Client: The target is a DUF3828 domain-containing protein from Buttiauxella, and the binder is a nanobody.
Target sequence: MNIAKEKVQEFHVKYNEKEFDVIYDAILSKEFKESMNRDNGIPFMSNVYDIFGGYQNSELKKTNVITGFIGGEKIELFYYSNYKKYTVNELFVLKKENDSYKIIKVEYSNTQVRSGK
Starting nanobody: QVQLQESGGGLVQSGGSLRLSCAASRNISEILYMGWYRQAPGNQRELVASILEDGRTNYVDSVKGRFTISRDIAENTVYLQMNSLNPEDTAVYYCKGFLFEGDILSPYWGKGTQVTVSS

Co-folded model of the target and the binder:
Amino acid sequence: MNIAKEKVQEFHVKYNEKEFDVIYDAILSKEFKESMNRDNGIPFMSNVYDIFGGYQNSELKKTNVITGFIGGEKIELFYYSNYKKYTVNELFVLKKENDSYKIIKVEYSNTQVRSGK
Amino acid sequence: QVQLQESGGGLVQSGGSLRLSCAASRNISEILYMGWYRQAPGNQRELVASILEDGRTNYVDSVKGRFTISRDIAENTVYLQMNSLNPEDTAVYYCKGFLFEGDILSPYWGKGTQVTVSS
């Protein structure tokens, strides 16, 4: 659990440094990379930065540990996160890869009324 | 779901101008980010210009002063005005949008329009 939370903290630090290549190459899992190649993944993070601005802080709202006989253990971390220009819900899904946790999914969901703006 | 349709591509001589259009199936005031990208054969797709919900624009250095991104909310369309074109601008141009779809932030791409600049 603490190691998974530390990986998310590392993600947010590198995000603020705009080190998207470091995130993609060192923090994202092989599973993530198979679903979104480097040519799409790095610009995706850059676009998020353009939209949200810099990361400020977040509150961990929920944690799930999913164990199964297939695919191994997954950790889901749900954050309520403040960025300079946006407040969003963040879902990080992590899985152990070799000796470390890697992020297999990052998802941003809206906390505000979309039709009003 | 969200559909983006580019138009305005074609063949033009070096030094000429073209205006690309990207029509959206969703109200463009709901789109957080709109961008124009281009891809020449054998190359990666690269950003050309972008416009944010708040109207702020960004351009890659190679097109600054020559290209202008704009939007017309009444026409539900984003434009790329391309002036002083040269053969290096030859590419397929794609429109990209970013918005919350079903509460999840998601990107959408158009199908592209060909721009060919002859010398």
Structures and outcomes here are all computed by a prediction model, and no experiment has confirmed any of them.

Client: In the first trial, if the nanobody carried E53->D in CDR2, would its binding to the target get stronger?

Consultant: No, it is predicted to weaken, and by a large margin, so the starting design remains the current lead. Counting residues sequentially along each chain, E53 sits at the edge of the interface, with only marginal contact to the target's Y86. D53 keeps the negative charge on a shorter side chain and touches Y86 just as lightly. The contacts don't explain so large a drop.

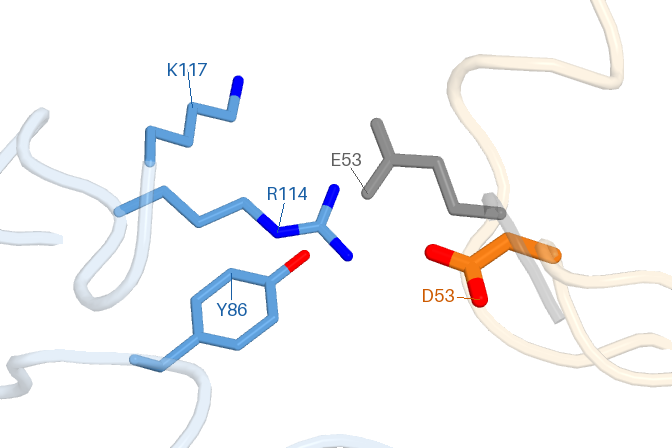
Close-up of E53->D, with the old side chain gray, the new one orange and the target's Y86, R114 and K117 blue. Here and below, any dashes link polar atoms that lie close in one sampled model; only those that persist from model to model count as bonds in the text.

Client: Next, two CDR3 substitutions together. Good or bad for binding: E101->K with I104->V?

Consultant: Bad, and predicted to be far worse; the current lead is unchanged. In the lead, the binder's E101 has no steady contact with the target, while I104 packs against the target's E107. The model can't place the double variant confidently, so its new contacts can't be read. One substitution reverses a charge and the other trims a greasy side chain, and this trial can't say which does the harm.

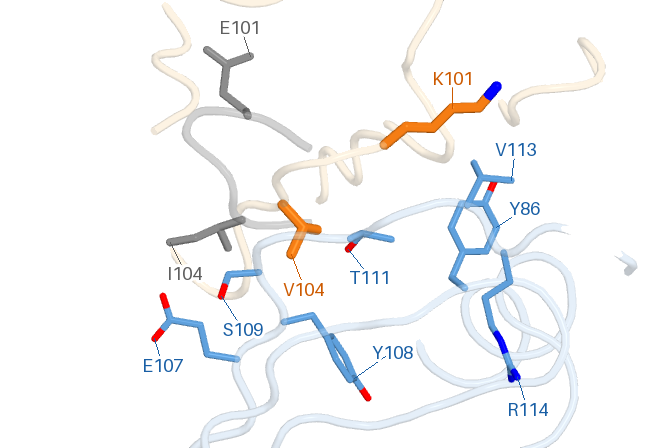
Close-up of I104->V and E101->K, with the target's Y86, E107, Y108, S109, T111, V113 and R114.

Client: Staying in CDR3, is the F98->I variant predicted to be the better binder here?

Consultant: Yes, predicted far better, and it becomes the current lead. F98 lies against the target's F44, N47 and I51, and I98 touches the same three residues. The contact list alone therefore doesn't show the gain. A reasonable inference is that a smaller, non-aromatic greasy side chain fits this patch better than a bulky ring.

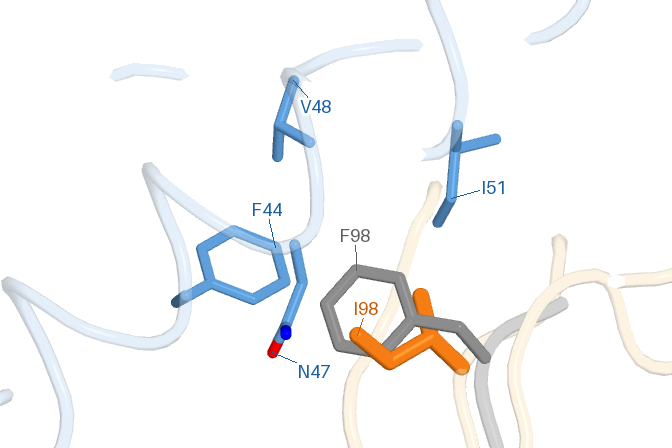
Close-up of F98->I, with the target's F44, N47, V48 and I51.

Client: With I98 now in place, is the D103->T variant likely to gain or lose affinity for the target?

Consultant: Likely to lose affinity, with a large predicted drop, so the lead with I98 stands. D103, in CDR3, pairs with the target's N110 through a hydrogen bond between the two backbones. The T103 variant has no reliable predicted pose. Since that bond doesn't use the side chain, the contacts don't explain why losing the aspartate matters so much.

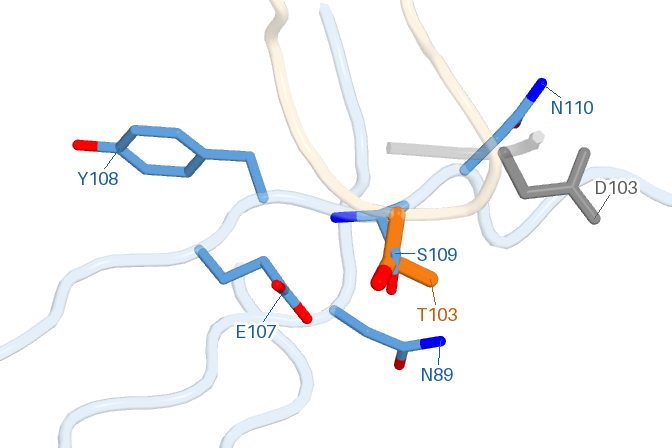
Close-up of D103->T, the variant laid onto the earlier design's pose, with the target's N89, E107, Y108, S109 and N110.

Client: If the binder carried F100->V, also in CDR3, would its binding get stronger?

Consultant: No, it is predicted to become far weaker, and the current lead is kept. F100 rests against the target's F52, S109 and N110. With V100, the model no longer settles on a trustworthy pose. Valine is smaller and has no ring, so it probably can't cover the same surface.

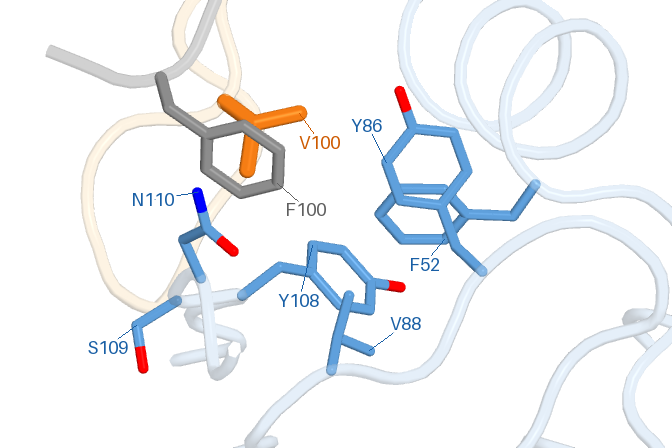
Close-up of F100->V, the variant laid onto the earlier design's pose, with the target's F52, Y86, V88, Y108, S109 and N110.

Client: Good or bad for binding: K96->Y, at the start of CDR3?

Consultant: Bad: the prediction is plainly worse, though not drastically so, and K96 stays in the lead. K96 hydrogen-bonds to the target's N47. Y96 keeps that bond and packs on N47 as well, and the binder's Y33 gains contact with the target's D50. Against that, the binder's F100 loses its packing on the target's F52. The bulkier ring may disturb its surroundings, so a local gain need not help the whole interface.

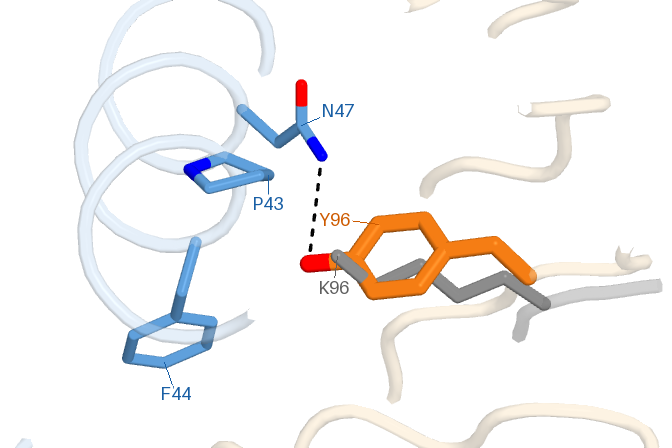
Close-up of K96->Y, with the target's P43, F44 and N47.

Client: Now two neighbors in CDR3. Is the variant with I104->L and L105->F predicted to be the better binder?

Consultant: No, predicted far worse, and the lead doesn't change. I104 packs on the target's E107. L105 covers the target's F44, F52 and Y108, and its backbone bonds to that of Y108. The variant gives no dependable pose. All the side chains involved are greasy, so shape is a likelier cause than polarity, but the pair can't be separated.

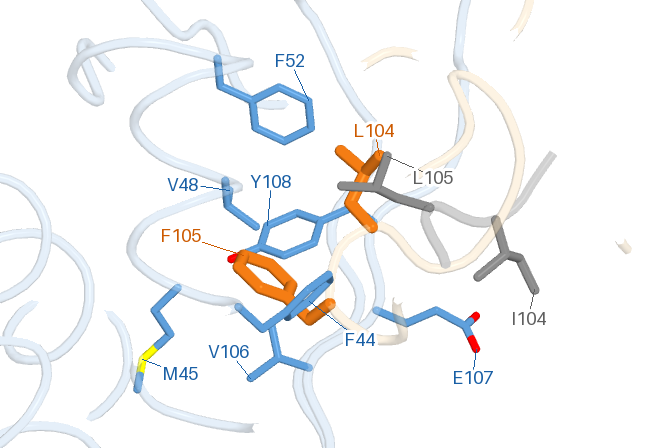
Close-up of L105->F and I104->L, the variant laid onto the earlier design's pose, with the target's F44, M45, V48, F52, V106, E107 and Y108.

Client: What about I98->F with I104->F: is that variant likely to gain or lose affinity?

Consultant: Likely to lose affinity, again by a large predicted margin, so I98 and I104 both stay. I98 packs on the target's F44, N47 and I51, and I104 on its E107; the new pose is too uncertain to compare. The first substitution undoes the earlier F98->I gain, which may account for much of the loss. What F104 adds to it is unknown.

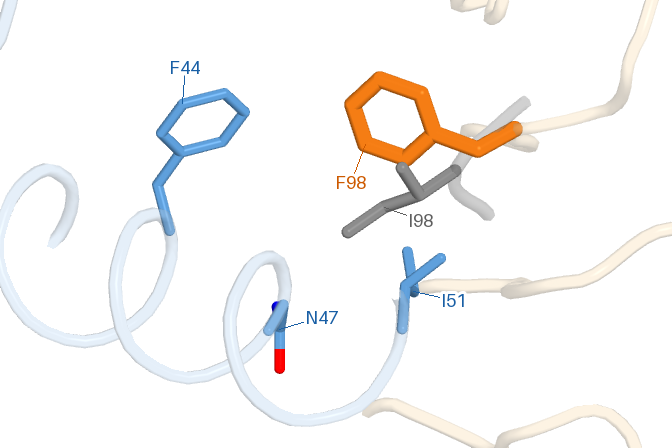
Close-up of I98->F, with the target's F44, N47 and I51.

Client: If the binder carried L52->F in CDR2 and P107->N in CDR3, would its binding get stronger?

Consultant: No, it is predicted to weaken greatly, and the current lead holds. L52 packs on the target's D50, and P107 on its F44. Neither new contact can be read, because the predicted pose isn't reliable. Asparagine is a polar replacement beside a greasy phenylalanine, which may hurt, but the larger ring at 52 could be responsible instead.

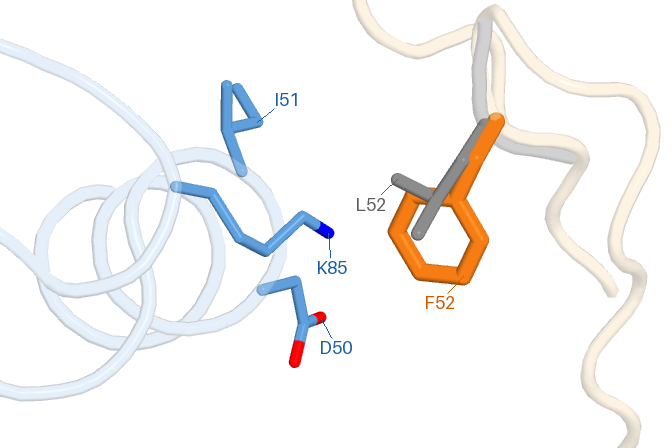
Close-up of L52->F, the variant laid onto the earlier design's pose, with the target's D50, I51 and K85.

Client: Two tryptophans come next. Good or bad for binding: Y33->W in CDR1 with F100->W in CDR3?

Consultant: Good: predicted better, and both substitutions carry forward in the new current lead. Y33 packs on the target's N47 and I51 and hydrogen-bonds to N47. W33 gives up that bond, keeps the packing, and both packs on and bonds to the target's D50. F100 touches the target's F52, S109 and N110, and W100 adds Y86 and V88. More aromatic surface probably helps, though the trial doesn't show which tryptophan matters more.

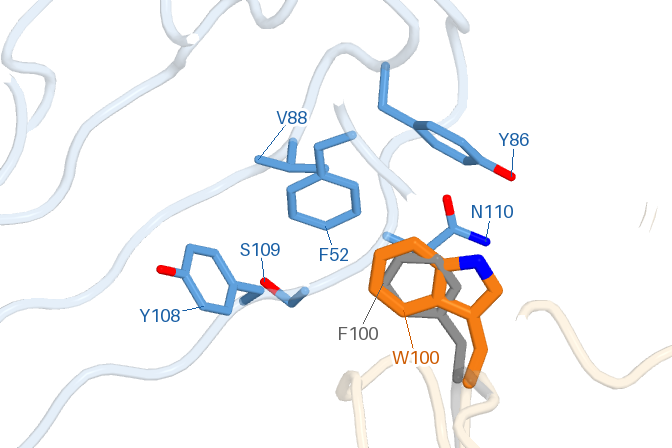
Close-up of F100->W, with the target's F52, Y86, V88, Y108, S109 and N110.

Client: Is the variant with L32->V in CDR1 and L52->R in CDR2 predicted to be the better binder?

Consultant: No, predicted worse, so both leucines stay in the lead. V32 still packs on the target's I51, as L32 does. L52 packs on the target's D50 and I51, but R52 loses both and sits near the positively charged K85 of the target. That repulsion is a plausible cause, though the two substitutions came together. A new hydrogen bond from the binder's E53 to the target's Y86 doesn't make up for it.

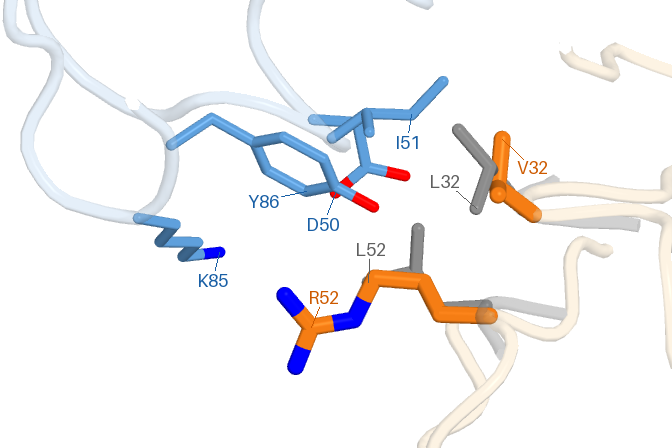
Close-up of L52->R and L32->V, with the target's D50, I51, K85 and Y86.

Client: Is the variant with R56->Y in CDR2 and I104->N in CDR3 likely to gain or lose affinity?

Consultant: Likely to lose affinity, and heavily by this prediction; the lead is unchanged. R56 sits near the target's K85, positive facing positive, and Y56 has no steady contact. N104 trades packing on the target's E107 for a hydrogen bond to its S109, while the binder's L105 loses the target's F44. Putting a polar side chain in a greasy one's place may be the cause, but this pair alone doesn't prove it.

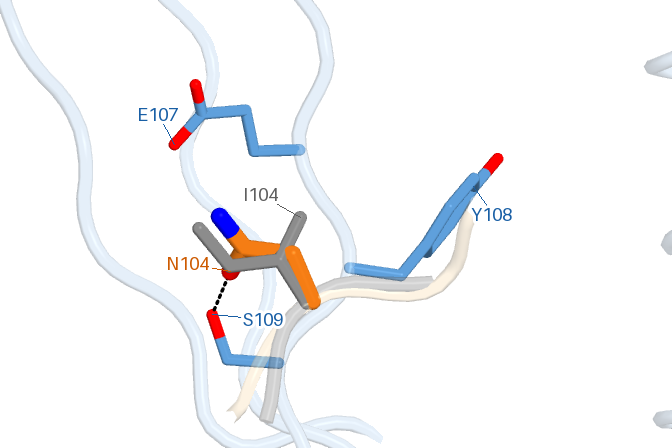
Close-up of I104->N, with the target's E107, Y108 and S109.

Client: If the binder carried R56->G and W100->F, would its binding get stronger?

Consultant: No, it is predicted to stay about the same, and the current lead is kept. G56 removes the like charge near the target's K85. F100 still packs on the target's Y86, V88, S109 and N110 but loses F52, and the binder's W109 loses its hydrogen bond to the target's N40. A large aromatic ring at 100 may be enough, whether phenylalanine or tryptophan, although two small effects could be cancelling out.

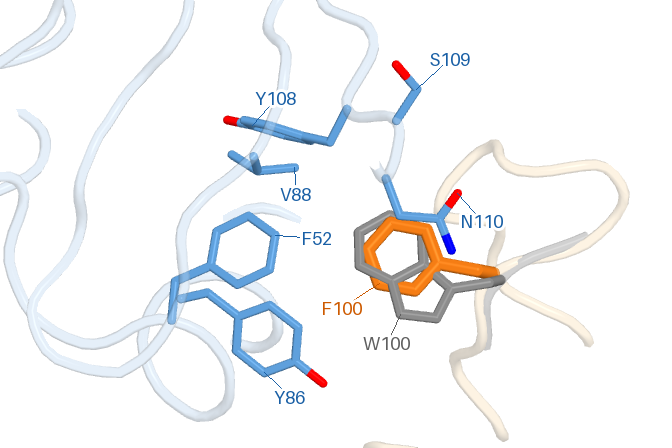
Close-up of W100->F, with the target's F52, Y86, V88, Y108, S109 and N110.

Client: Good or bad for binding: I98->M?

Consultant: Neither good nor bad; affinity is predicted to be about level, and I98 stays in the lead. M98 packs on the same target residues, F44, N47 and I51, though the binder's L105 loses its contact with F44. Both side chains are greasy and ring-free, which probably explains the tie.

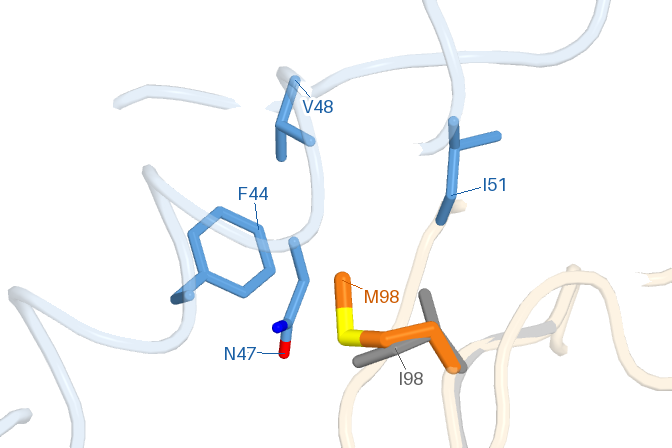
Close-up of I98->M, with the target's F44, N47, V48 and I51.

Client: Is the variant with R56->Y alone predicted to be the better binder?

Consultant: No, predicted comparable, so R56 remains. Y56 makes no steady contact, and the like charge near the target's K85 disappears without a visible benefit. That repulsion is probably weak. The result also casts light on the earlier pairing with I104->N: since R56->Y alone is neutral, the asparagine is the likelier source of that loss.

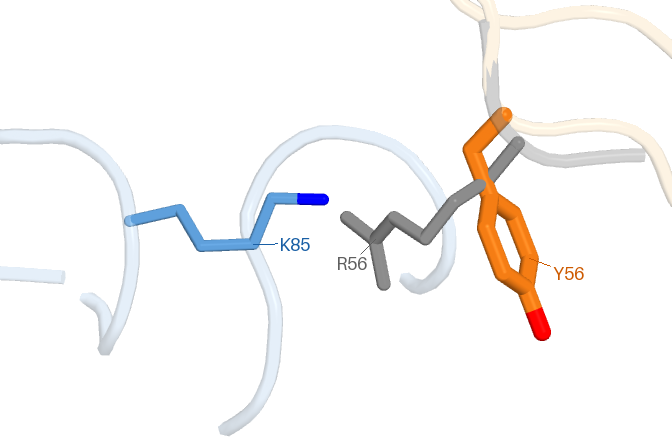
Close-up of R56->Y, with the target's K85.

Client: Is the variant with L52->Y in CDR2 and D103->Y in CDR3 likely to gain or lose affinity?

Consultant: Likely to lose affinity, with a large predicted drop, and the current lead stands. L52 packs on the target's D50 and I51. D103 packs on the target's N110 and shares a backbone hydrogen bond with it. The variant's pose is too uncertain to read. Two bulky rings may not fit, but the trial can't tell them apart.

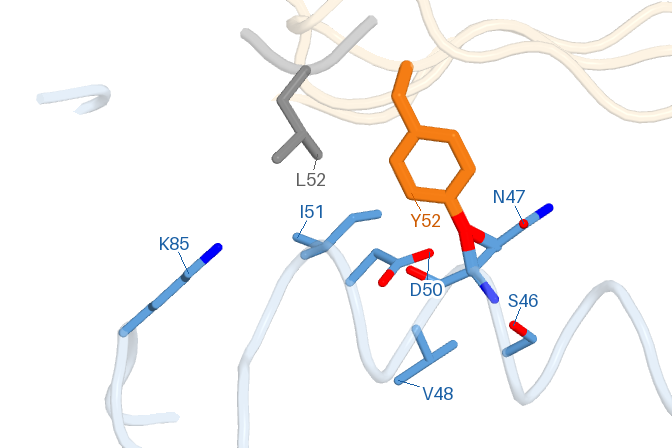
Close-up of L52->Y, with the target's S46, N47, V48, D50, I51 and K85.

Client: Which design comes out best overall?

Consultant: The one carrying Y33->W, F98->I and F100->W, which is predicted to bind far better than the starting nanobody.
Final nanobody: QVQLQESGGGLVQSGGSLRLSCAASRNISEILWMGWYRQAPGNQRELVASILEDGRTNYVDSVKGRFTISRDIAENTVYLQMNSLNPEDTAVYYCKGILWEGDILSPYWGKGTQVTVSS

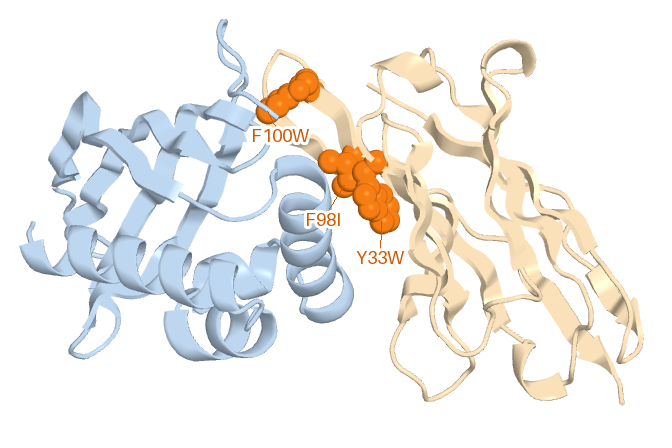
The whole final complex, target pale blue and binder pale orange, with the side chains that differ from the start as orange spheres.

Client: So what does this target want from a binder?

Consultant: The predictions favor a greasy, well-fitted CDR3 with aromatic support. Position 98 wants a ring-free greasy side chain against the target's F44, N47 and I51: isoleucine or methionine, not phenylalanine. Position 100 wants a large aromatic across F52, Y86 and V88; valine is too small. Tryptophan at 33 reaches the target's D50, but its benefit was seen only alongside W100.

Keep I104 and L105 beside the target's E107 and Y108. Every change tried there came in a losing pair, and asparagine at 104 looks the most clearly harmful. Keep D103 too, since threonine alone is costly there, for reasons the contacts leave open. K96 serves better than tyrosine next to N47.

In CDR2, leucine at 52 is the safe choice by D50 and I51. Its replacements were never tested alone, but arginine there adds positive charge near K85. Position 56 is tolerant, while E53 is best left alone, as even aspartate is predicted to cost a great deal. Above all, avoid judging a substitution by its new contacts alone: Y96 and N104 both gained some and still lost ground in the predictions.